The target is a diguanylate cyclase and metal dependent phosphohydrolase from Bacillota, possibly a single domain of it.

Target sequence: MLLVNLYNVAKCVLAHHEKYDGTGHPLGLKGKEIPVIARIINVADSYDVMTHDRVYKKAIKKDDAIRELKRCSGSQFDPDIVEHFIKHIK

Starting antibody Fv, numbered sequentially along each chain: VH: QVQLQESGGDLVKPGGSLRLSCAASGFTFSSYNMNWVRQAPGKGLEWLSSIYAKLESTNYADSVKGRFTISRDNAKNSLYLQMNSLRAEDTAVYYCAREIIGGIFSSYFDYWGQGTLVTVSS VL: QSALTQPPSASGSPGQSVTISCTGTSSDVGYLDDVSWYQQHPGKAPKLMIYEVSKRPSGVPDRFSGSKSGNTASLTVSGLQAEDEADYFCSSSIFAYPQVFGGGTKLTVL

Predicted structure:
Amino acid sequence: MLLVNLYNVAKCVLAHHEKYDGTGHPLGLKGKEIPVIARIINVADSYDVMTHDRVYKKAIKKDDAIRELKRCSGSQFDPDIVEHFIKHIK
Amino acid sequence: QVQLQESGGDLVKPGGSLRLSCAASGFTFSSYNMNWVRQAPGKGLEWLSSIYAKLESTNYADSVKGRFTISRDNAKNSLYLQMNSLRAEDTAVYYCAREIIGGIFSSYFDYWGQGTLVTVSS
Amino acid sequence: QSALTQPPSASGSPGQSVTISCTGTSSDVGYLDDVSWYQQHPGKAPKLMIYEVSKRPSGVPDRFSGSKSGNTASLTVSGLQAEDEADYFCSSSIFAYPQVFGGGTKLTVL
């Protein structure tokens, strides 16, 4: 969990559905307009969802989740953040 | 205007090799994930392989892994499929397709080429 | 592949509506959050008709509509016309594959 005050956490939560290519919501922010913490949460949350069981979905393997993060780099995710994230979880 | 044109389809014997090309125009080729999909005569569509625009990575269907190699040349706006150890069941029309990413496990192919026919027969 | 099941054929008369189903297995329904549909005329390349369940690309008539309920996505063609006679494929991402296609439905216009 990121160590930020409650106000900054709320702003990052609201922005973490923005996509790096500007096709997200609610504001359609693009690239570095998205707060860096929101860009990190976007990657980390997606990885967590893929690699942990949910009520109706099985977790996928770590290598498959990493491949999916790479496939969505430049579109949903900041490629630089994906690259650093992958190094830290391997 | 987005255009994709496959070439290189031919008649080859089992065990042979063939290299397919896909020429792209009308868009920033280097920004898009690209894919190969095939269709055997009278059959449905089968995804074969992807090559990603960012971060070096490729993906292959189990049916072709180890035999086919996807590659791209962004300077030439071209996508390639090197096919080795060809089998009769590889006989198909081969399409290249541009991928749009909607998110995790969310994508679609918005433009397709017209296809190139590969026939593998003795 | 059996991951996405479509009826092999469907038919209707001009002006009628026809619905084509696309059903995943029970464990695969969780991956059907995003479904696309492709039209293919004989000898031609597939054409994207519906993406993200219900959205139409520019140039696709609004008589083509998509929906999803539970484990089943549907393509509805209303105001059926002769040129709608084609094969229709649903598609979705399943596991590590970026796209898996249904077996296709041949739509005949009577």

All structures and binding outcomes here are computed predictions, not measurements.

## Mutant 1: VL Y31→L

VL Y31→L greatly reduces predicted binding. In the parent, this CDR-L1 tyrosine packs against target K57. The mutant has no reliable pose, but leucine may be a poor replacement for a flat ring lying along a lysine side chain.

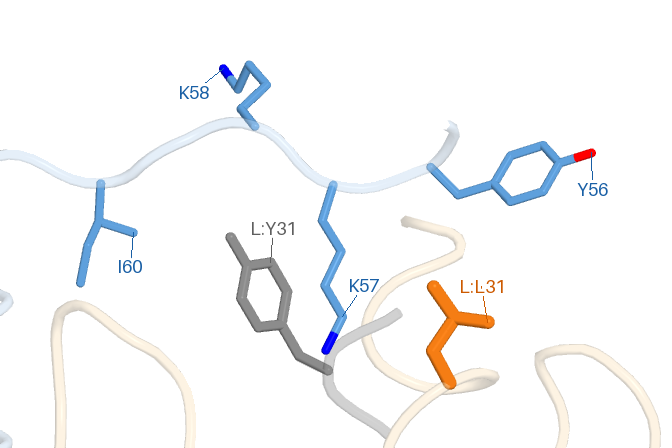
VL Y31→L is overlaid on the parent's pose near target Y56, K57, K58 and I60, with the old side chain gray, the new one orange and target residues blue. In every panel, a dashed line is a polar contact in that particular model; the text follows the consensus of the predictions, so the two can differ.

## Mutant 2: VH S57→K

VH S57→K gives a large predicted loss. The small CDR-H2 serine rests against target K70. Lysine would bring bulk and positive charge close to K70 and R67, a plausible cause, though the mutant's placement is too uncertain to confirm it.

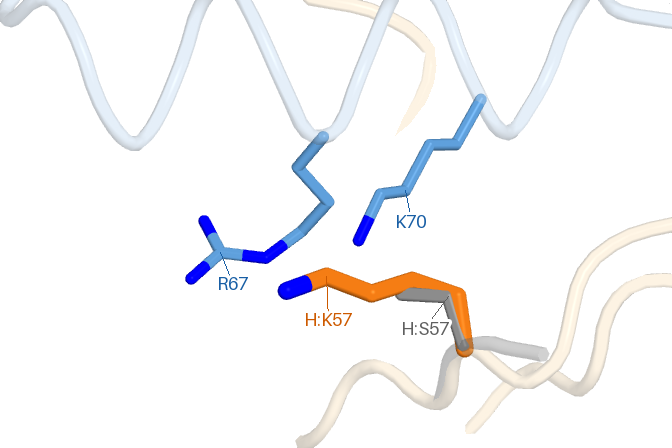
VH S57→K is overlaid on the parent's pose beside target R67 and K70.

## Mutant 3: VH Y52→H

VH Y52→H comes out behind in the prediction. The tyrosine lies against target R67, K70 and R71, whose long, positively charged side chains suit an aromatic face. The smaller, more polar histidine probably covers them less well, but no dependable pose emerges.

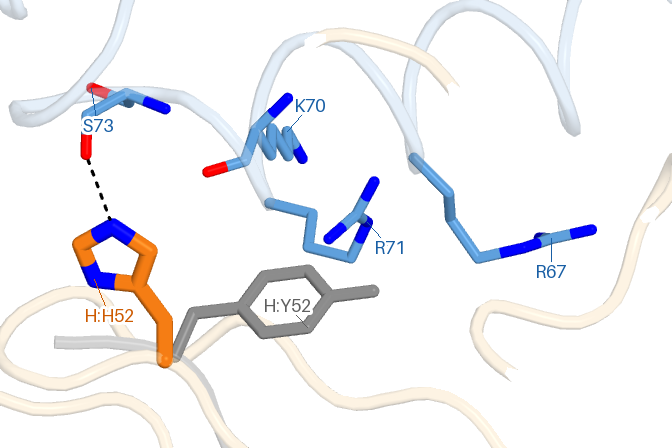
VH Y52→H is shown with target R67, K70, R71 and S73.

## Mutant 4: VH S57→G

With VH S57→G, predicted binding is essentially unchanged, and the parent stays. Glycine gives up the contact with target K70. Elsewhere, VH N59 leaves R67, hydrogen bonds from VH I104 to Q76 and VH S107 to R71 disappear, and VL A96 meets R71. The serine side chain seems dispensable, even though lysine is poorly tolerated in its place.

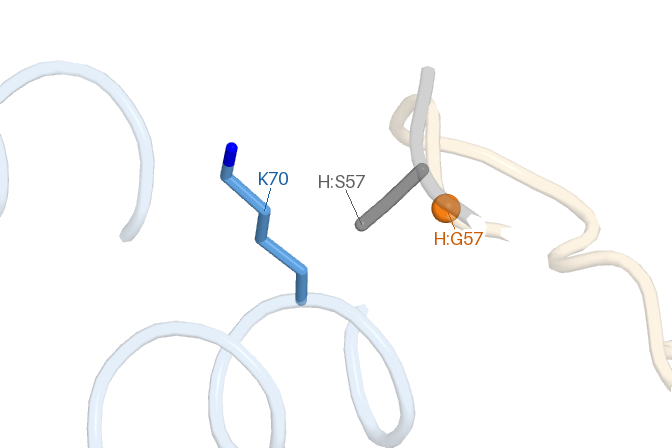
VH S57→G is shown beside target K70.

## Mutant 5: VH K54→R/I101→V/F105→Y

The modelled interface improves with VH K54→R/I101→V/F105→Y, which becomes the parent. VH R54 keeps the lysine's contacts with target S73 and P79 and adds G74, while neighboring VH L55 loses S73 and V82. In CDR-H3, the shorter V101 retains target C72 and S75 but not R71. VH Y105 keeps target M50 and the backbone hydrogen bond to E68, trading packing on I60 and E68 for K57. This mutant alone cannot say which substitution is responsible.

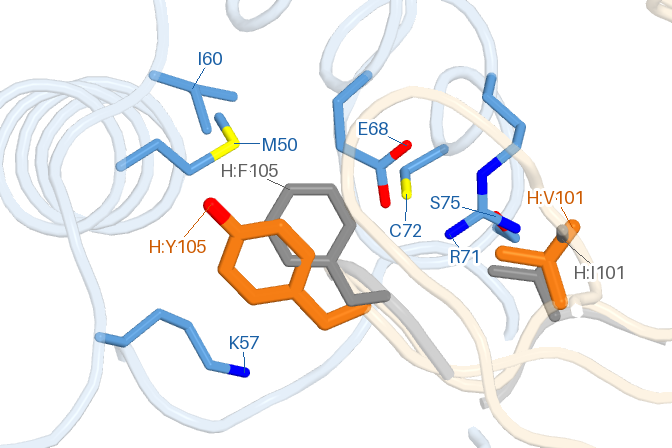
VH F105→Y and I101→V are shown with target M50, K57, I60, E68, R71, C72 and S75.

## Mutant 6: VH R54→Y

VH R54→Y brings a predicted gain and is carried forward. Arginine touches target S73, G74 and P79; tyrosine covers K70, S73, P79 and V82, while VH L55 lets go of K70. The ring probably suits the nonpolar proline and valine better, and it removes a positive charge near K70.

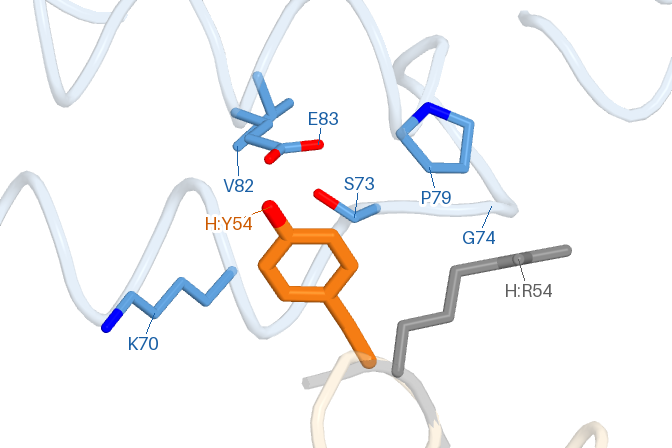
VH R54→Y is shown with target K70, S73, G74, P79, V82 and E83.

## Mutant 7: VL D28→N

VL D28→N is predicted to be harmful. The aspartate only grazes target K57, and asparagine makes no consistent contact, although VL F95 picks up I60. These contacts explain little. Since the two side chains are similar in size, lost attraction to target K57 and K58 is a reasonable guess.

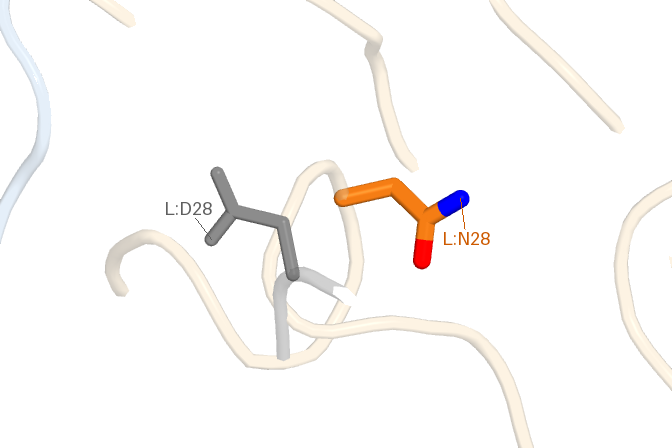
VL D28→N is shown with the parent overlaid on the mutant's pose and no target residue close enough to draw.

## Mutant 8: VH V101→L/G103→L and VL G30→Y

Predicted binding falls sharply with VH V101→L/G103→L and VL G30→Y. In the parent, VH V101 sits against target C72 and S75, the VH G103 backbone hydrogen-bonds to R71, and VL G30 brushes Y56 and K57. All three substitutions add bulk, so crowding or altered loop shape is possible. The pose is unresolved, and none can be singled out.

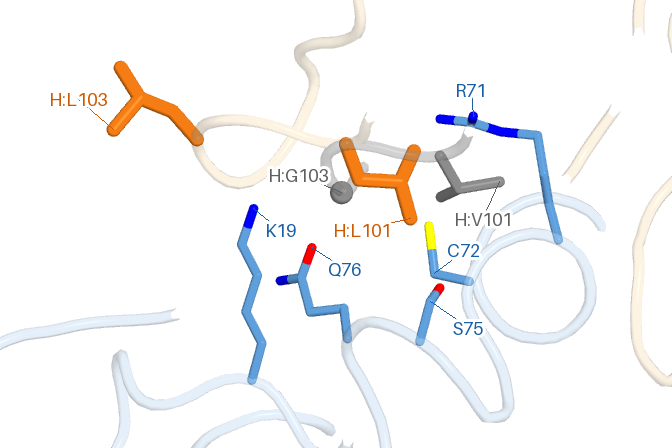
VH V101→L and G103→L are shown with target K19, R71, C72, S75 and Q76.

## Mutant 9: VH Y54→Q and VL D28→T/D33→W

VH Y54→Q with VL D28→T/D33→W comes out far behind in the prediction. Glutamine keeps target S73 and P79 but loses K70 and V82. The two VL aspartates make only glancing contact with target K57 in this parent; now VL T28 packs on K58, W33 on K57 and F95 on I60. That extra packing may not make up for losing a ring and two negative charges, though their effects cannot be separated.

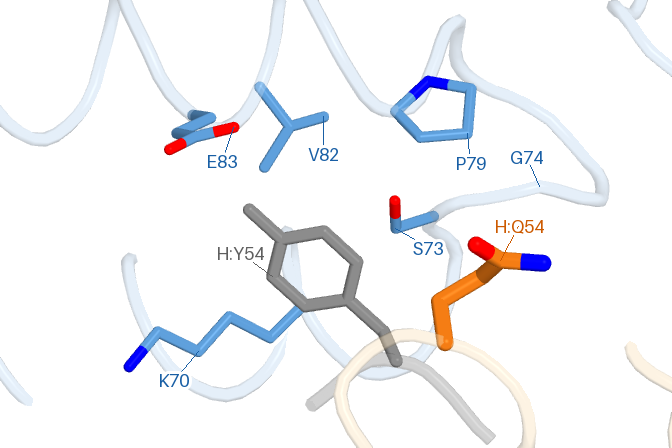
VH Y54→Q is shown with target K70, S73, G74, P79, V82 and E83.

## Mutant 10: VH Y105→F

The modelled interface deteriorates with the reversion VH Y105→F. In this parent, the tyrosine packs against target M50, K57 and I60. Phenylalanine keeps M50, I60 and the backbone hydrogen bond to E68, but packs on E68 in place of K57. The hydroxyl therefore appears useful, perhaps by extending the ring's reach to K57, which suggests that it contributes to mutant 5's gain.

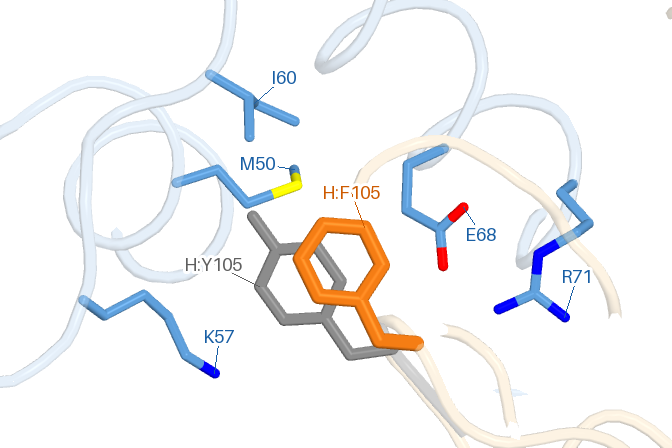
VH Y105→F is shown with target M50, K57, I60, E68 and R71.

## Mutant 11: VL Y31→D

VL Y31→D is predicted to be very harmful. The tyrosine now touches target K57 only lightly, and aspartate skims Y56 and K57. VL F95 gains target I60 and D64, while VH I104 loses its backbone hydrogen bond to Q76. These shifts hardly explain so large a loss. Together with the leucine result, it suggests that the ring matters here, and a negative charge is no substitute.

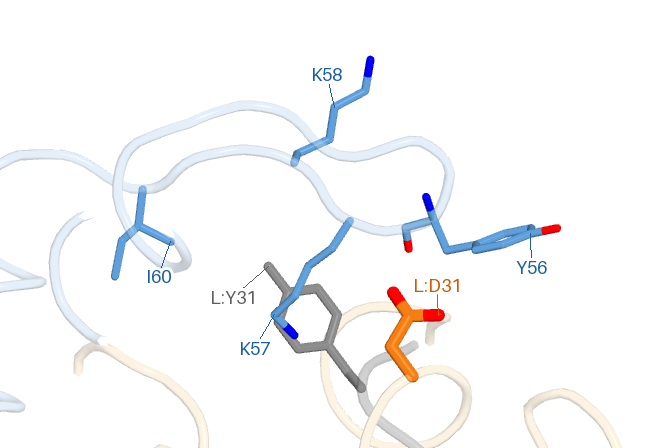
VL Y31→D is shown with target Y56, K57, K58 and I60.

## Mutant 12: VH Y52→D/Y54→D/G103→T

A large predicted loss follows VH Y52→D/Y54→D/G103→T. It removes both rings covering target R67, K70, R71, S73, P79 and V82, and puts a branched side chain where the backbone bonds to R71. No trustworthy pose results. Lost aromatic packing is a likely factor despite the basic surroundings, but the threonine could also contribute.

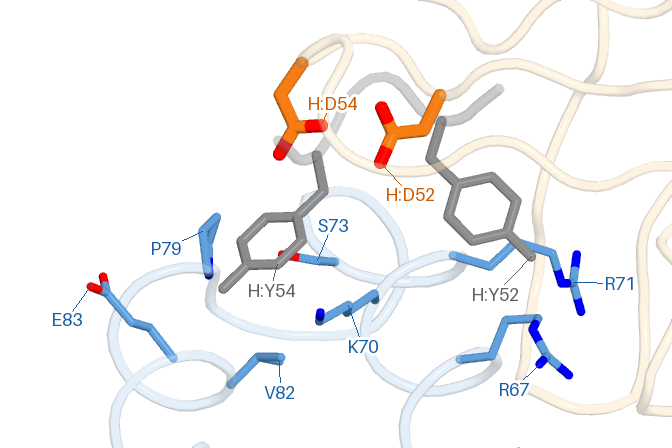
VH Y54→D and Y52→D are shown with target R67, K70, R71, S73, P79, V82 and E83.

## Mutant 13: VH S107→E

VH S107→E strongly reduces predicted binding. The serine sits at the edge of contact with target R71. Glutamate might seem a natural partner, but VH E99 already pairs with that arginine and target E68 is close. Crowding or repulsion could be the cause; the mutant's pose is too uncertain to tell.

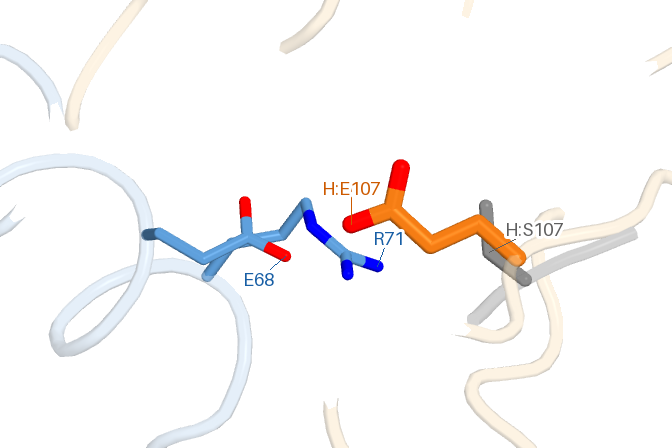
VH S107→E is overlaid on the parent's pose near target E68 and R71.

## Mutant 14: VH Y54→F

VH Y54→F is predicted to be harmless, with no clear gain, so tyrosine stays. Phenylalanine keeps target K70, S73, P79 and V82 and adds E83. Here, unlike at VH 105, the ring seems sufficient without its hydroxyl.

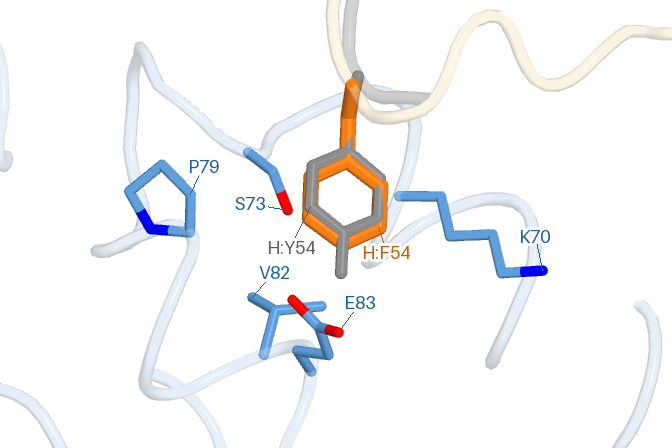
VH Y54→F is shown with target K70, S73, P79, V82 and E83.

## Mutant 15: VH G103→N

VH G103→N leaves predicted binding about level and is not adopted. The backbone hydrogen bond to target R71 survives, and the new side chain rests against Q76. Glycine is thus not essential, although this does not show whether the earlier leucine or threonine would be tolerated alone.

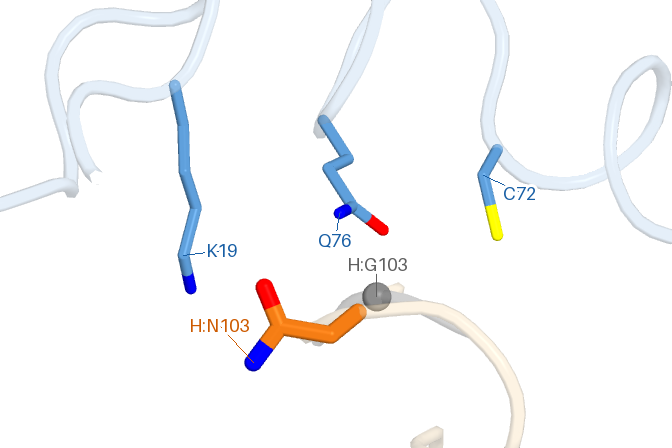
VH G103→N is shown with target K19, C72 and Q76.

## Mutant 16: VL S93→F

Predicted binding is improved by VL S93→F, and the substitution is kept. The CDR-L3 serine has no persistent target contact, whereas phenylalanine packs against E68 and R71. VL D28 also forms a salt bridge with target K58. The ring probably fills unused space beside two residues that CDR-H3 already holds, and the salt bridge may help too.

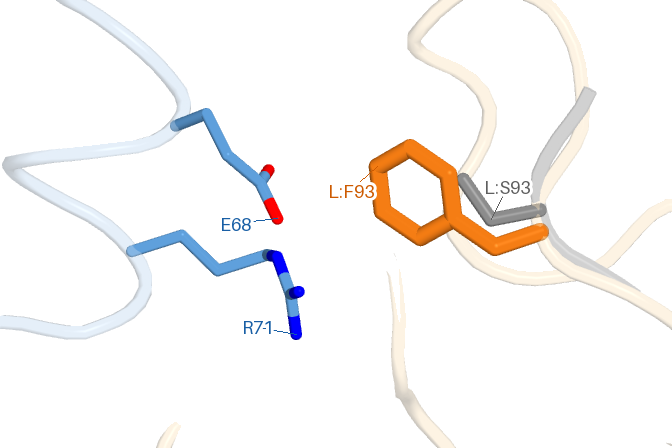
VL S93→F is shown with target E68 and R71.

## What the predictions favor

The best design is mutant 16, carrying VH K54→Y/I101→V/F105→Y and VL S93→F. It comes out far ahead of the start in the prediction, with moderate confidence in the modelled interface.

Final sequence: VH: QVQLQESGGDLVKPGGSLRLSCAASGFTFSSYNMNWVRQAPGKGLEWLSSIYAYLESTNYADSVKGRFTISRDNAKNSLYLQMNSLRAEDTAVYYCAREIVGGIYSSYFDYWGQGTLVTVSS VL: QSALTQPPSASGSPGQSVTISCTGTSSDVGYLDDVSWYQQHPGKAPKLMIYEVSKRPSGVPDRFSGSKSGNTASLTVSGLQAEDEADYFCSSFIFAYPQVFGGGTKLTVL

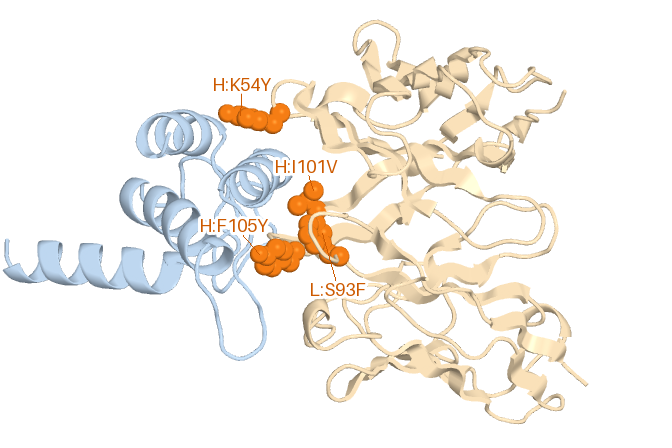
The final complex has the target in pale blue, the binder in pale orange and side chains that differ from the start as orange spheres.

Target R71 is the center of the modelled interface. It forms a salt bridge with VH E99, hydrogen-bonds with VH N33 and the backbones of VH G103 and S106, and packs against VH Y52 and VL F93. Nearby, VH I104 covers target S46, V49, M50, E68 and F77, and the CDR-H3 backbone bonds to K19, E68 and Q76. VH N33, E99 and I104 are never varied, so their importance is inferred from contacts alone.

The predictions favor aromatic rings on this charged surface: tyrosine at VH 52 against target R67, K70 and R71; tyrosine or phenylalanine at VH 54 over P79 and V82; tyrosine at VH 105 by M50, K57 and I60; tyrosine at VL 31 by Y56 and K57; and phenylalanine at VL 93 against E68 and R71. They also favor aspartate at VL 28, near target K58, and small residues at VH 57 and 107.

They disfavor replacing those rings with smaller side chains, placing lysine beside target K70, and adding acids simply because a lysine or arginine is near, as at VL 31 and VH 107.